This site asks a binder to cover exposed hydrophobic side chains while also accommodating the charged ones around them, many of them arginines. The target is a DUF6950 domain-containing protein from Paracoccaceae, possibly just one domain of it, and the binder is a 94-residue minibinder. Every structure and every effect on binding described here is a computational prediction, not a measurement.

Target sequence: MSSAEIDALKAHWRSSRFEWGGANCALSVCDYVRDRTGVDPAAPWRGAYSDEDSARAILDAHGGLLGLFRYGMEQAGFPEGEAIAGRPVVARVFGVEAAGVCAGPRQIFRTERGVLEMRAEVLGAWIV

Starting design: KLKVDVKEDENETEEEKEIRKIVKIAEKLDKILEKLMKKIEELEKKGENPELLKILMKLFKEIFEVMIELMRYIFGPGIYPDPIYLRILESFDQ

Folding the sequences together gives this model.
């Protein structure tokens, strides 16, 4: 994935309104994967929650965001692999798990307050 | 441990500039949590000074809760705490 494609993803995430869905970073990454591949890794759980409590229940049932992504990616046929530019990731950010897209040494996160590109420990990454 | 490094972007919004400042605060809190955990583990291993141990465990929990509030402000509701920290907090209640 080129630096121009990364910049386009960031621009897209900046221009789109944040919608409530609990784990907004998670669905934004799954949308990115679906747009690139035609397969939605969130298909098993997209729309299965409508508030913070129901979102948390799904995350708890899967052992957190990493577990939820492992489940969804396996169902979609995307193997786990190395974090390289363009690959979806789950990373540790200051005591929470967050979903993003790898940009090389940094990971890109869509947040409620905009785009955040920072170094973070990658807990999982997928080949898409 | 990875050094926090937030990329500045010529197209960043004013809100994204505020996020970068909050991430720097969160990095400082994370370093404090790391130091507290090291001291807590030292006191537990030696079996010494149980009053100080209780104080440090309380402080760790309070700082962690503030960090979660900062992450909730950035990412929105429905964030998921790192299971490592959840297990640590559970051990303090034992």
């Amino acid at each position: 994935m080129s630096s121009a494609e990364i910049d386009a993803l960031k621009a897209h995430w900046r221009s789109s309104r944040f919608e409530w869905g609990g784990a907004n970073c998670a669905l934004s990454v799954c949308d990115y994967v679906r747009d690139r591949t035609g397969v939605d890794p969130a298909a098993p759980w997209r729309g299965a929650y409508s508030d913070e409590d129901s979102a948390r229940a799904i995350l708890d049932a899967h052992g957190g965001l990493l577990g939820l992504f492992r489940y969804g990616m396996e169902q979609a046929g995307f193997p786990e692999g190395e974090a390289i530019a363009g690959r979806p990731v789950v990373a540790r950010v200051f005591g929470v798990e967050a979903a993003g897209v790898c940009a090389g040494p940094r990971q890109i996160f869509r947040t409620e307050r905009g785009v955040l590109e920072m170094r973070a420990e990658v807990l999982g990454a997928w080949i898409v | 441990k990875l050094k926090v490094d937030v990329k500045e972007d010529e197209n960043e919004t004013e809100e994204e500039k505020e996020i970068r400042k909050i991430v720097k605060i969160a990095e400082k809190l994370d370093k404090i949590l790391e130091k507290l955990m090291k001291k807590i583990e030292e006191l537990e291993k030696k079996g010494e000074n149980p009053e100080l141990l209780k104080i440090l465990m309380k402080l760790f929990k309070e700082i962690f809760e503030v960090m979660i509030e900062l992450m909730r402000y950035i990412f929105g509701p429905g964030i998921y705490p790192d299971p490592i920290y959840l297990r640590i907090l559970e051990s303090f209640d034992q």

Substitutions always refer to the binder. Each mutant is made from, and compared with, the working design, meaning the best so far.

The first mutant is V4L/E27Y/K39E. Val4, in the N-terminal loop, and Glu27, on helix 1, both rest against target Phe94, while Lys39 has no steady contact. The set is predicted to be helpful and becomes the working design. Tyr27 lies against Phe94, Leu4 grazes target Phe94 and Met118, and Glu39 stays clear. An aromatic ring plausibly suits Phe94 better than a carboxylate does, though no substitution can be credited alone.

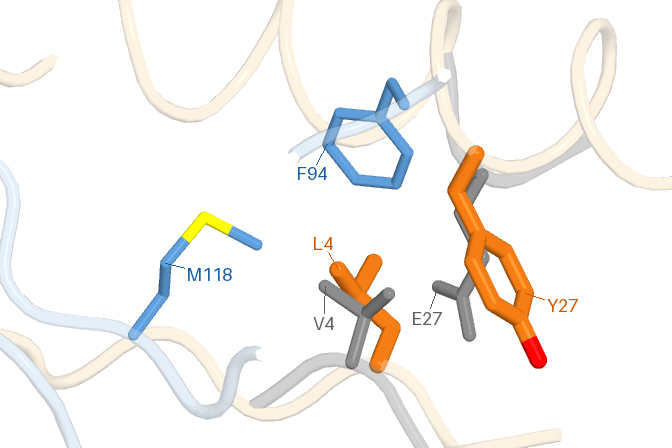
V4L and E27Y beside target Phe94 and Met118, with old side chains gray, new ones orange and target residues blue. The close-ups each come from a single predicted structure, whose polar contacts are dashed; some don't hold up in repeat predictions, and the text doesn't count them.

In Y73Q/Y80Q, two tyrosines become glutamines. Tyr73, on helix 2, leans on target Arg113 and hydrogen-bonds to it through the backbone. Tyr80, in the following loop, touches target Arg56, Leu59 and Gly64, hydrogen-bonds to Asp60 and pairs backbones with Glu97. The change is predicted to be harmless but no improvement, so the working design stands. Gln73 keeps the backbone bond, and Gln80 hydrogen-bonds to Arg56, which may offset the lost packing.

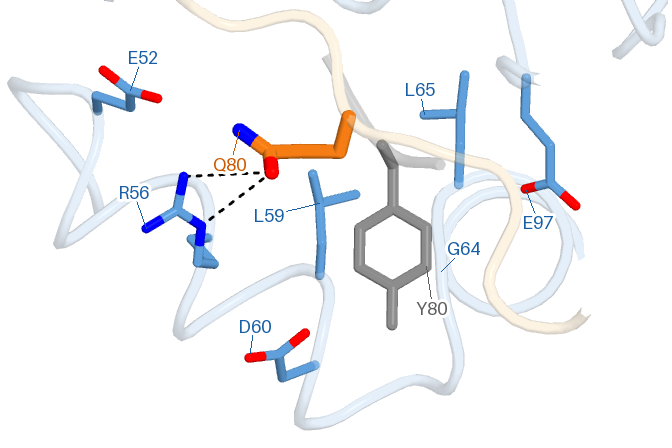
Y80Q among target Arg56, Leu59, Asp60 and Glu97.

V6K/T13D puts charges in the N-terminal loop, where Val6 contacts target Met118 and Thr13 brushes target Arg113. By the model, this mutant is less likely to bind. Neither new residue holds a contact, and binder Leu2 leaves target Arg119, Ala120 and Glu121. Lysine may be a poor partner for methionine, loosening the end of the chain.

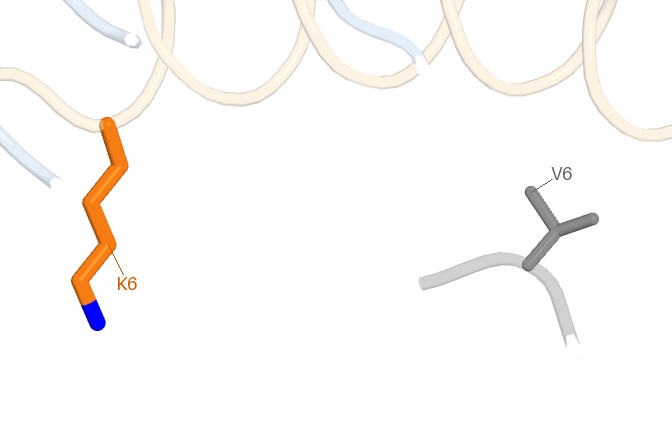
V6K, with the old binder laid onto the new pose and no target residue close enough to draw.

Next comes L2Y/E16V. Leu2 lies along target residues 119 to 121. Glu16, on helix 1, forms a salt bridge with target Arg14, touches Gly114 and hydrogen-bonds to the Val115 backbone. The pair is predicted to be harmful. Both replacements lose steady contact, and binder Asp9 loses its salt bridge to target Lys10. Valine offers neither charge nor a side-chain hydrogen bond, a likely cost, although Tyr2 may share the blame.

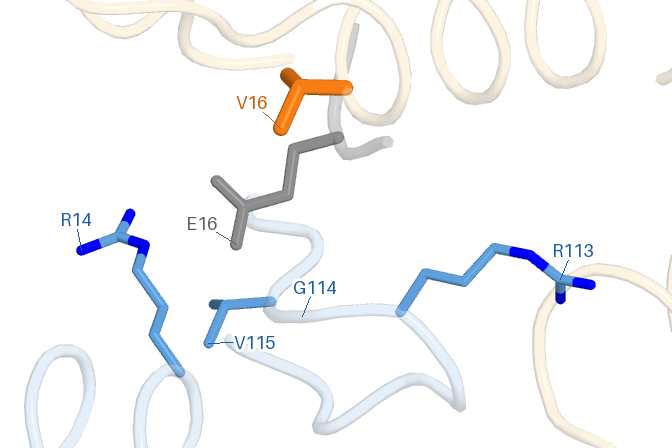
E16V near target Arg14, Arg113, Gly114 and Val115.

Y27H/Y80E changes the ring against target Phe94 and the ring spanning target Arg56, Leu59 and Asp60. The mutant is about as likely to bind, by the model, and is not kept. His27 still meets Phe94, and Glu80 forms a salt bridge with Arg56. As with glutamine, a polar link to that arginine seems able to stand in for the broader contact of Tyr80.

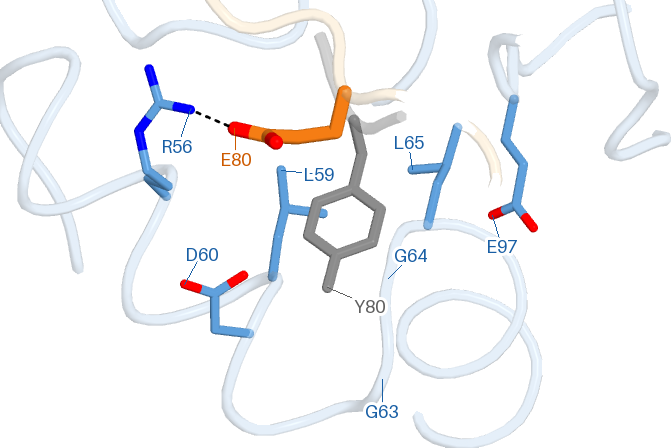
Y80E with target Arg56, Leu59, Asp60 and Glu97.

L4N/E16T/D30Q replaces Leu4, which skims target Phe94 and Met118, Glu16, the partner of target Arg14 and Val115, and Asp30, which meets Phe94 from helix 1. Together they are predicted to be harmful. Asn4 makes a backbone hydrogen bond to target Arg106 and Gln30 stays on Phe94, but Thr16 only grazes target Arg113, and binder Leu2 detaches. Short, neutral threonine probably cannot do the work of glutamate.

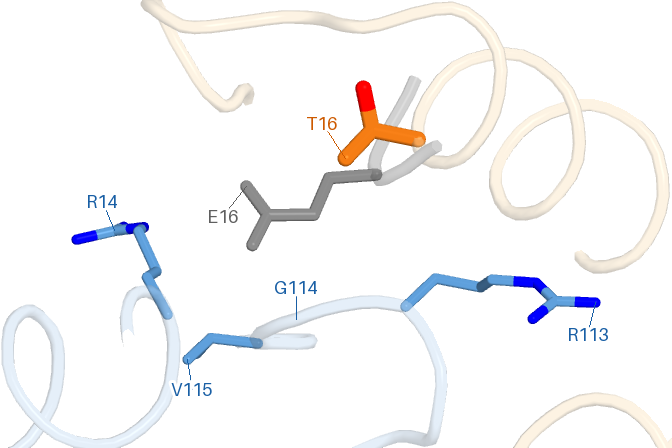
E16T beside target Arg14, Arg113, Gly114 and Val115.

In A26S/R72K, the outgoing residues are Ala26, on helix 1 against target Phe94, and Arg72, on helix 2 in a salt bridge with target Glu52. The substitutions are predicted to be harmless, with no gain to carry forward. Ser26 and Lys72 reproduce both interactions, presumably because one stays small and the other stays positive.

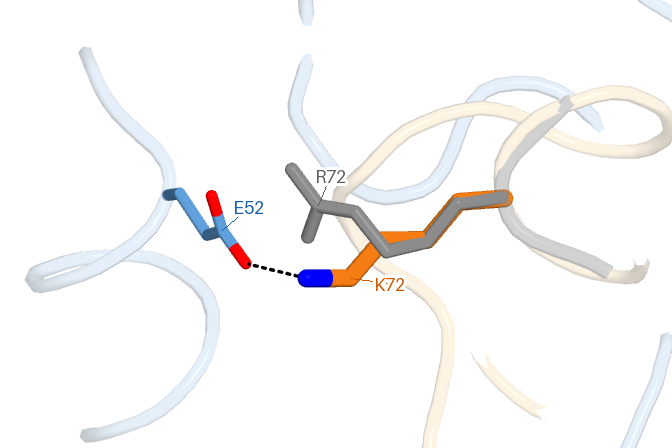
R72K and target Glu52.

I74V/P77G trims the end of helix 2 and the loop beyond. Ile74 sits against target Thr111 and pairs backbones with Glu112, while Pro77 lightly touches target Glu52 and Glu112. The model finds this mutant more likely to bind, and it becomes the working design. Val74 keeps the Thr111 contact and hydrogen-bonds to that residue through its backbone, and Gly77 brushes target Asn24 and Cys25. Binder Glu15 regains a salt bridge with target Arg113, while binder Arg72 loses its bridge to Glu52. Less bulk and a freer backbone may let the turn settle better, but the two effects are not separated.

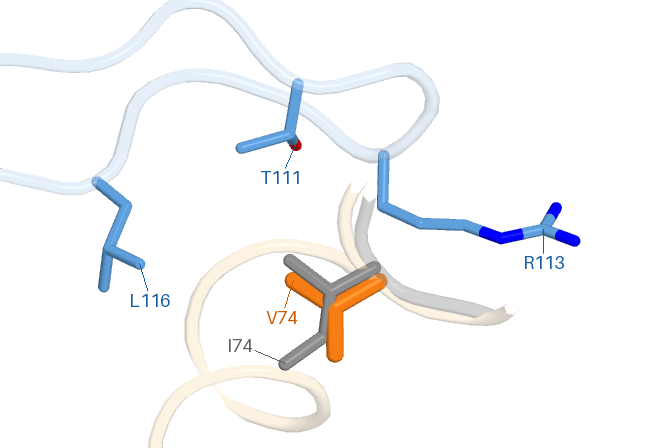
I74V with target Thr111, Arg113 and Leu116.

G78R/I84V/Y85E alters the same loop and helix 3. Gly78 sits loosely by target Asn24, Cys25, Ala26 and Leu65, Ile84 grazes target Arg92, and Tyr85 covers target Gly95. The combination is predicted to be harmful. Arg78 and Val84 find no steady partner, and Glu85 hardly reaches Gly95. Binder Phe75 also loses its hold on target Cys25 and its backbone bond to Glu112, suggesting that arginine disturbs the turn.

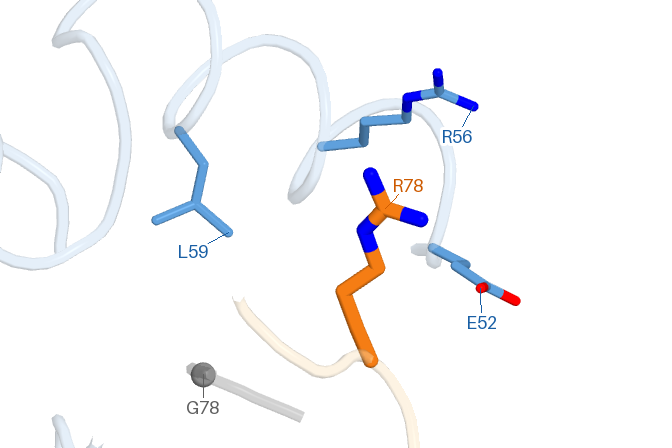
G78R near target Glu52, Arg56 and Leu59, with the old binder laid onto the new pose.

Y80R/P83Y replaces Tyr80, which lies between target Arg56 and Asp60, and Pro83, on helix 3 against target Glu97. Binding is less likely, by the model. Arg80 touches target Leu59 and forms a salt bridge with Asp60, but gives up Arg56 and the backbone bond to Glu97, which Tyr83 only skims. The tolerated glutamine and glutamate both engaged Arg56, whereas arginine may be repelled by it. Losing the rigid proline could also matter.

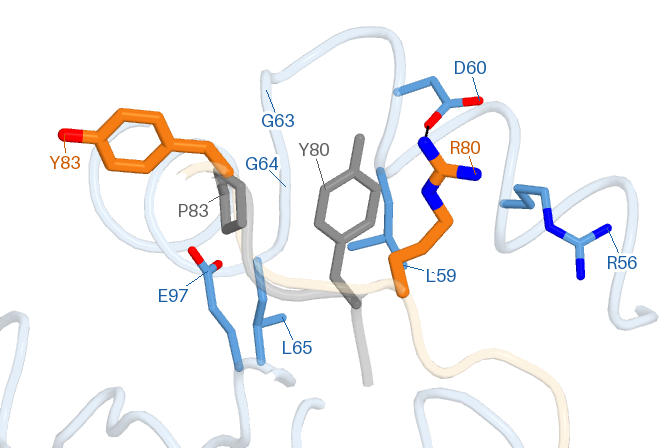
Y80R and P83Y around target Arg56, Leu59, Asp60 and Glu97.

M67W/G77H/G78Q enlarges Met67, which meets target Phe94 from helix 2, and the two glycines near target Asn24 and Cys25. This is predicted to be very harmful. Trp67 shifts to target Gly95 and Val96, His77 touches target Glu52, and Gln78 hydrogen-bonds to Asn24 and reaches target Tyr49. Meanwhile binder Phe75 loses Cys25. The added bulk probably forces a poorer fit despite the new contacts.

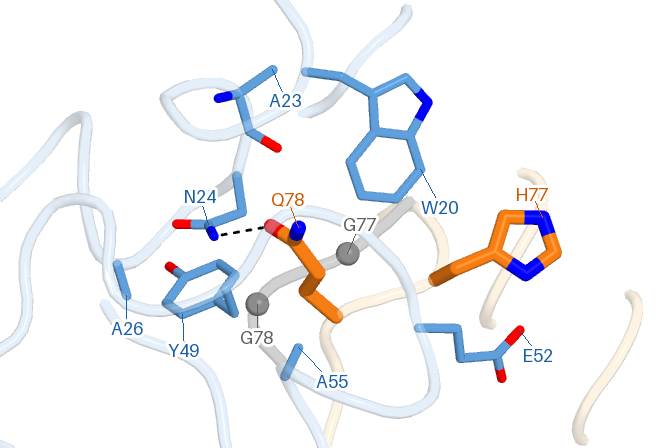
G77H and G78Q near target Trp20, Asn24, Tyr49 and Glu52.

In D5F/Y27L, loop residue Asp5 starts with salt bridges to target Arg106 and Arg119, plus a backbone bond to the latter, and Tyr27 starts on target Phe94. The mutant is far less likely to bind, by the model. Phe5 keeps the backbone bond and reaches Phe94 and target Met118, and Leu27 remains on Phe94, but the salt bridges vanish and binder Leu2 comes away. Removing an acid from between two arginines is the likelier cause, though the lost tyrosine ring may contribute.

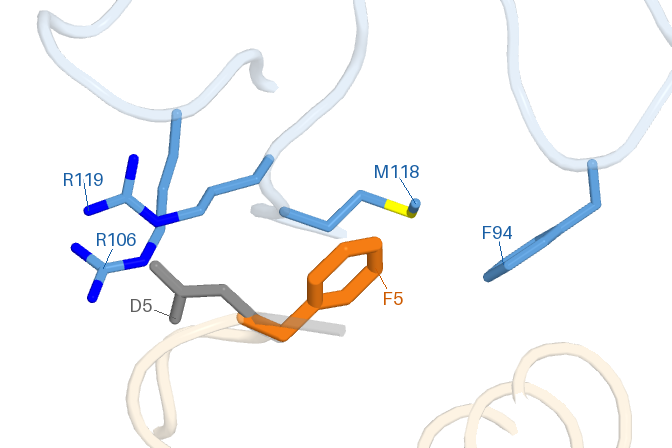
D5F among target Phe94, Arg106, Met118 and Arg119.

M67S/G76Y shrinks Met67, at target Phe94, and enlarges Gly76, a loop residue just touching target Glu112. The pair is predicted to be harmful. Ser67 hydrogen-bonds to the Phe94 backbone but no longer packs there. Tyr76 reaches target Phe18, Trp20 and Glu112, while neighboring Phe75 on the binder loses target Val93, Leu116 and its backbone bond to Glu112. Filling another glycine position seems to unseat that phenylalanine.

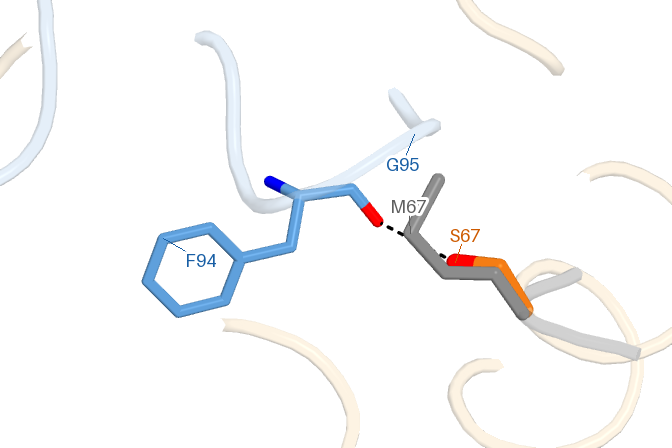
M67S beside target Phe94 and Gly95.

N11T/E16Q changes two neighbors of target Arg14: Asn11, which brushes it from the loop, and Glu16, which forms the salt bridge. By the model, the result is less likely to bind. Thr11 has no steady contact, and Gln16 turns to target Arg113, hydrogen-bonding to its backbone. Glutamine nearly matches glutamate in shape, so the charge appears important. That fits the valine and threonine mutants, though none changes position 16 alone.

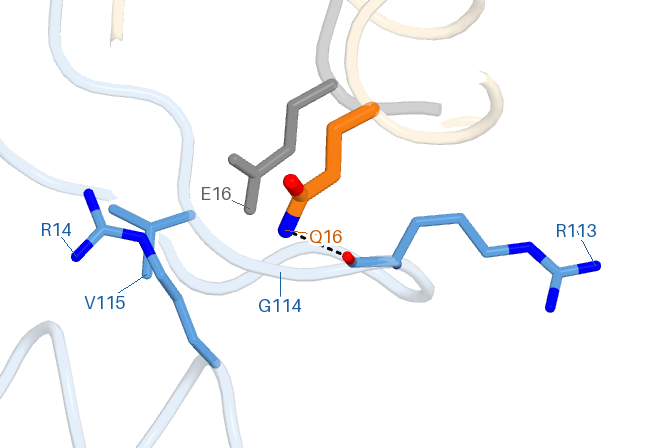
E16Q with target Arg14, Arg113, Gly114 and Val115.

A26K/Y73L replaces Ala26, against target Phe94, and Tyr73, against target Arg113. A very harmful effect is predicted. Lys26 touches Phe94 and hydrogen-bonds to its backbone, but binder Met67 loses that residue. Leu73 leaves Arg113 and merely grazes target Glu112. Since serine at 26 and glutamine at 73 were tolerated, lysine may crowd the Phe94 site, leucine may fail to hold the backbone by Arg113, or both.

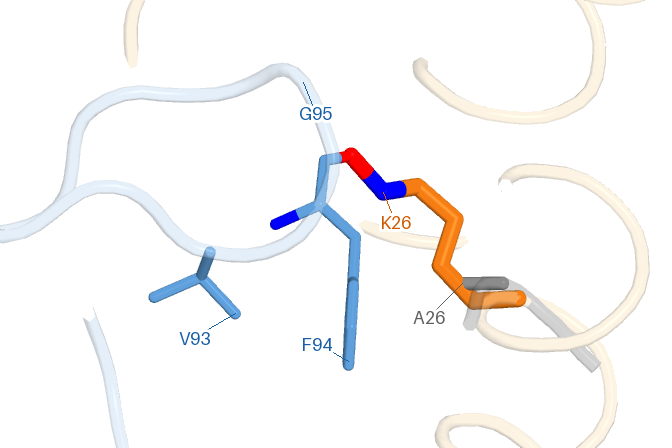
A26K next to target Val93, Phe94 and Gly95.

N11D/M67Q revisits Asn11, at the edge of target Arg14, and Met67, on target Phe94. It is predicted to be harmless without helping, and the working design stays. Asp11 still only brushes Arg14, while Gln67 both contacts Phe94 and hydrogen-bonds to its backbone. Glutamine is about as long as methionine, which may explain why it preserves packing that serine and tryptophan lose.

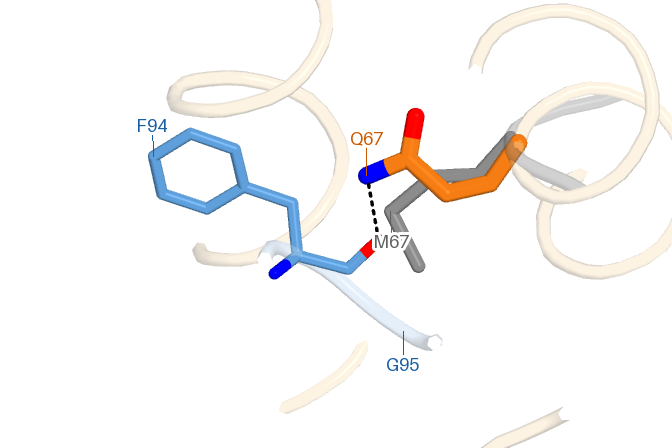
M67Q beside target Phe94 and Gly95.

The best design overall carries V4L/E27Y/K39E/I74V/P77G. By the model, it is far more likely to bind than the starting design, and its interface is confidently predicted.

Final design: KLKLDVKEDENETEEEKEIRKIVKIAYKLDKILEKLMKEIEELEKKGENPELLKILMKLFKEIFEVMIELMRYVFGGGIYPDPIYLRILESFDQ

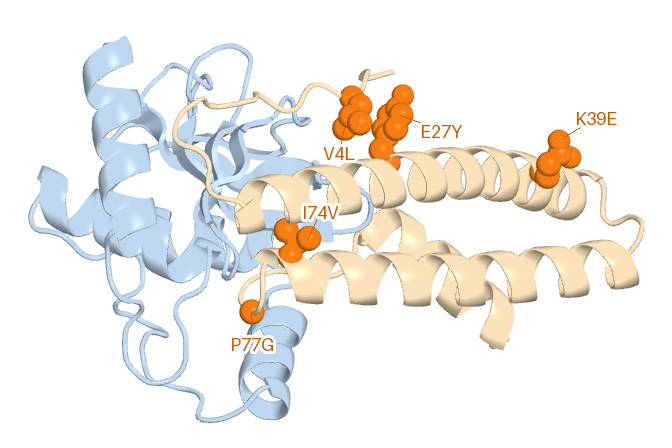
The final complex, with the target pale blue, the binder pale orange and side chains that differ from the start as orange spheres.

The predictions favor a binder that surrounds target Phe94 with well-fitted side chains: Leu4 and Val23, a small residue at 26, a ring at 27 and a methionine-length residue at 67. Binder Phe75, never itself substituted, appears to anchor a second patch that includes target Val93, Ala98, Phe109 and Leu116. Around it, the predictions favor valine at 74 and glycines at 76 to 78.

Along the charged edge, they favor binder Asp5 facing target Arg106 and Arg119, and binder Glu16 facing target Arg14, with hydrophobic Leu2 and Val6 holding the N-terminal loop in place. Position 73 accepts tyrosine or glutamine beside target Arg113, and position 80 accepts tyrosine, glutamine or glutamate beside target Arg56. Because substitutions always came in groups, each preference is an inference. The changes to avoid, by the model, are neutralizing the acids at 5 and 16, placing positive charge at 6, 26 or 80, and adding bulk to the glycine turn, even when it brings new contacts.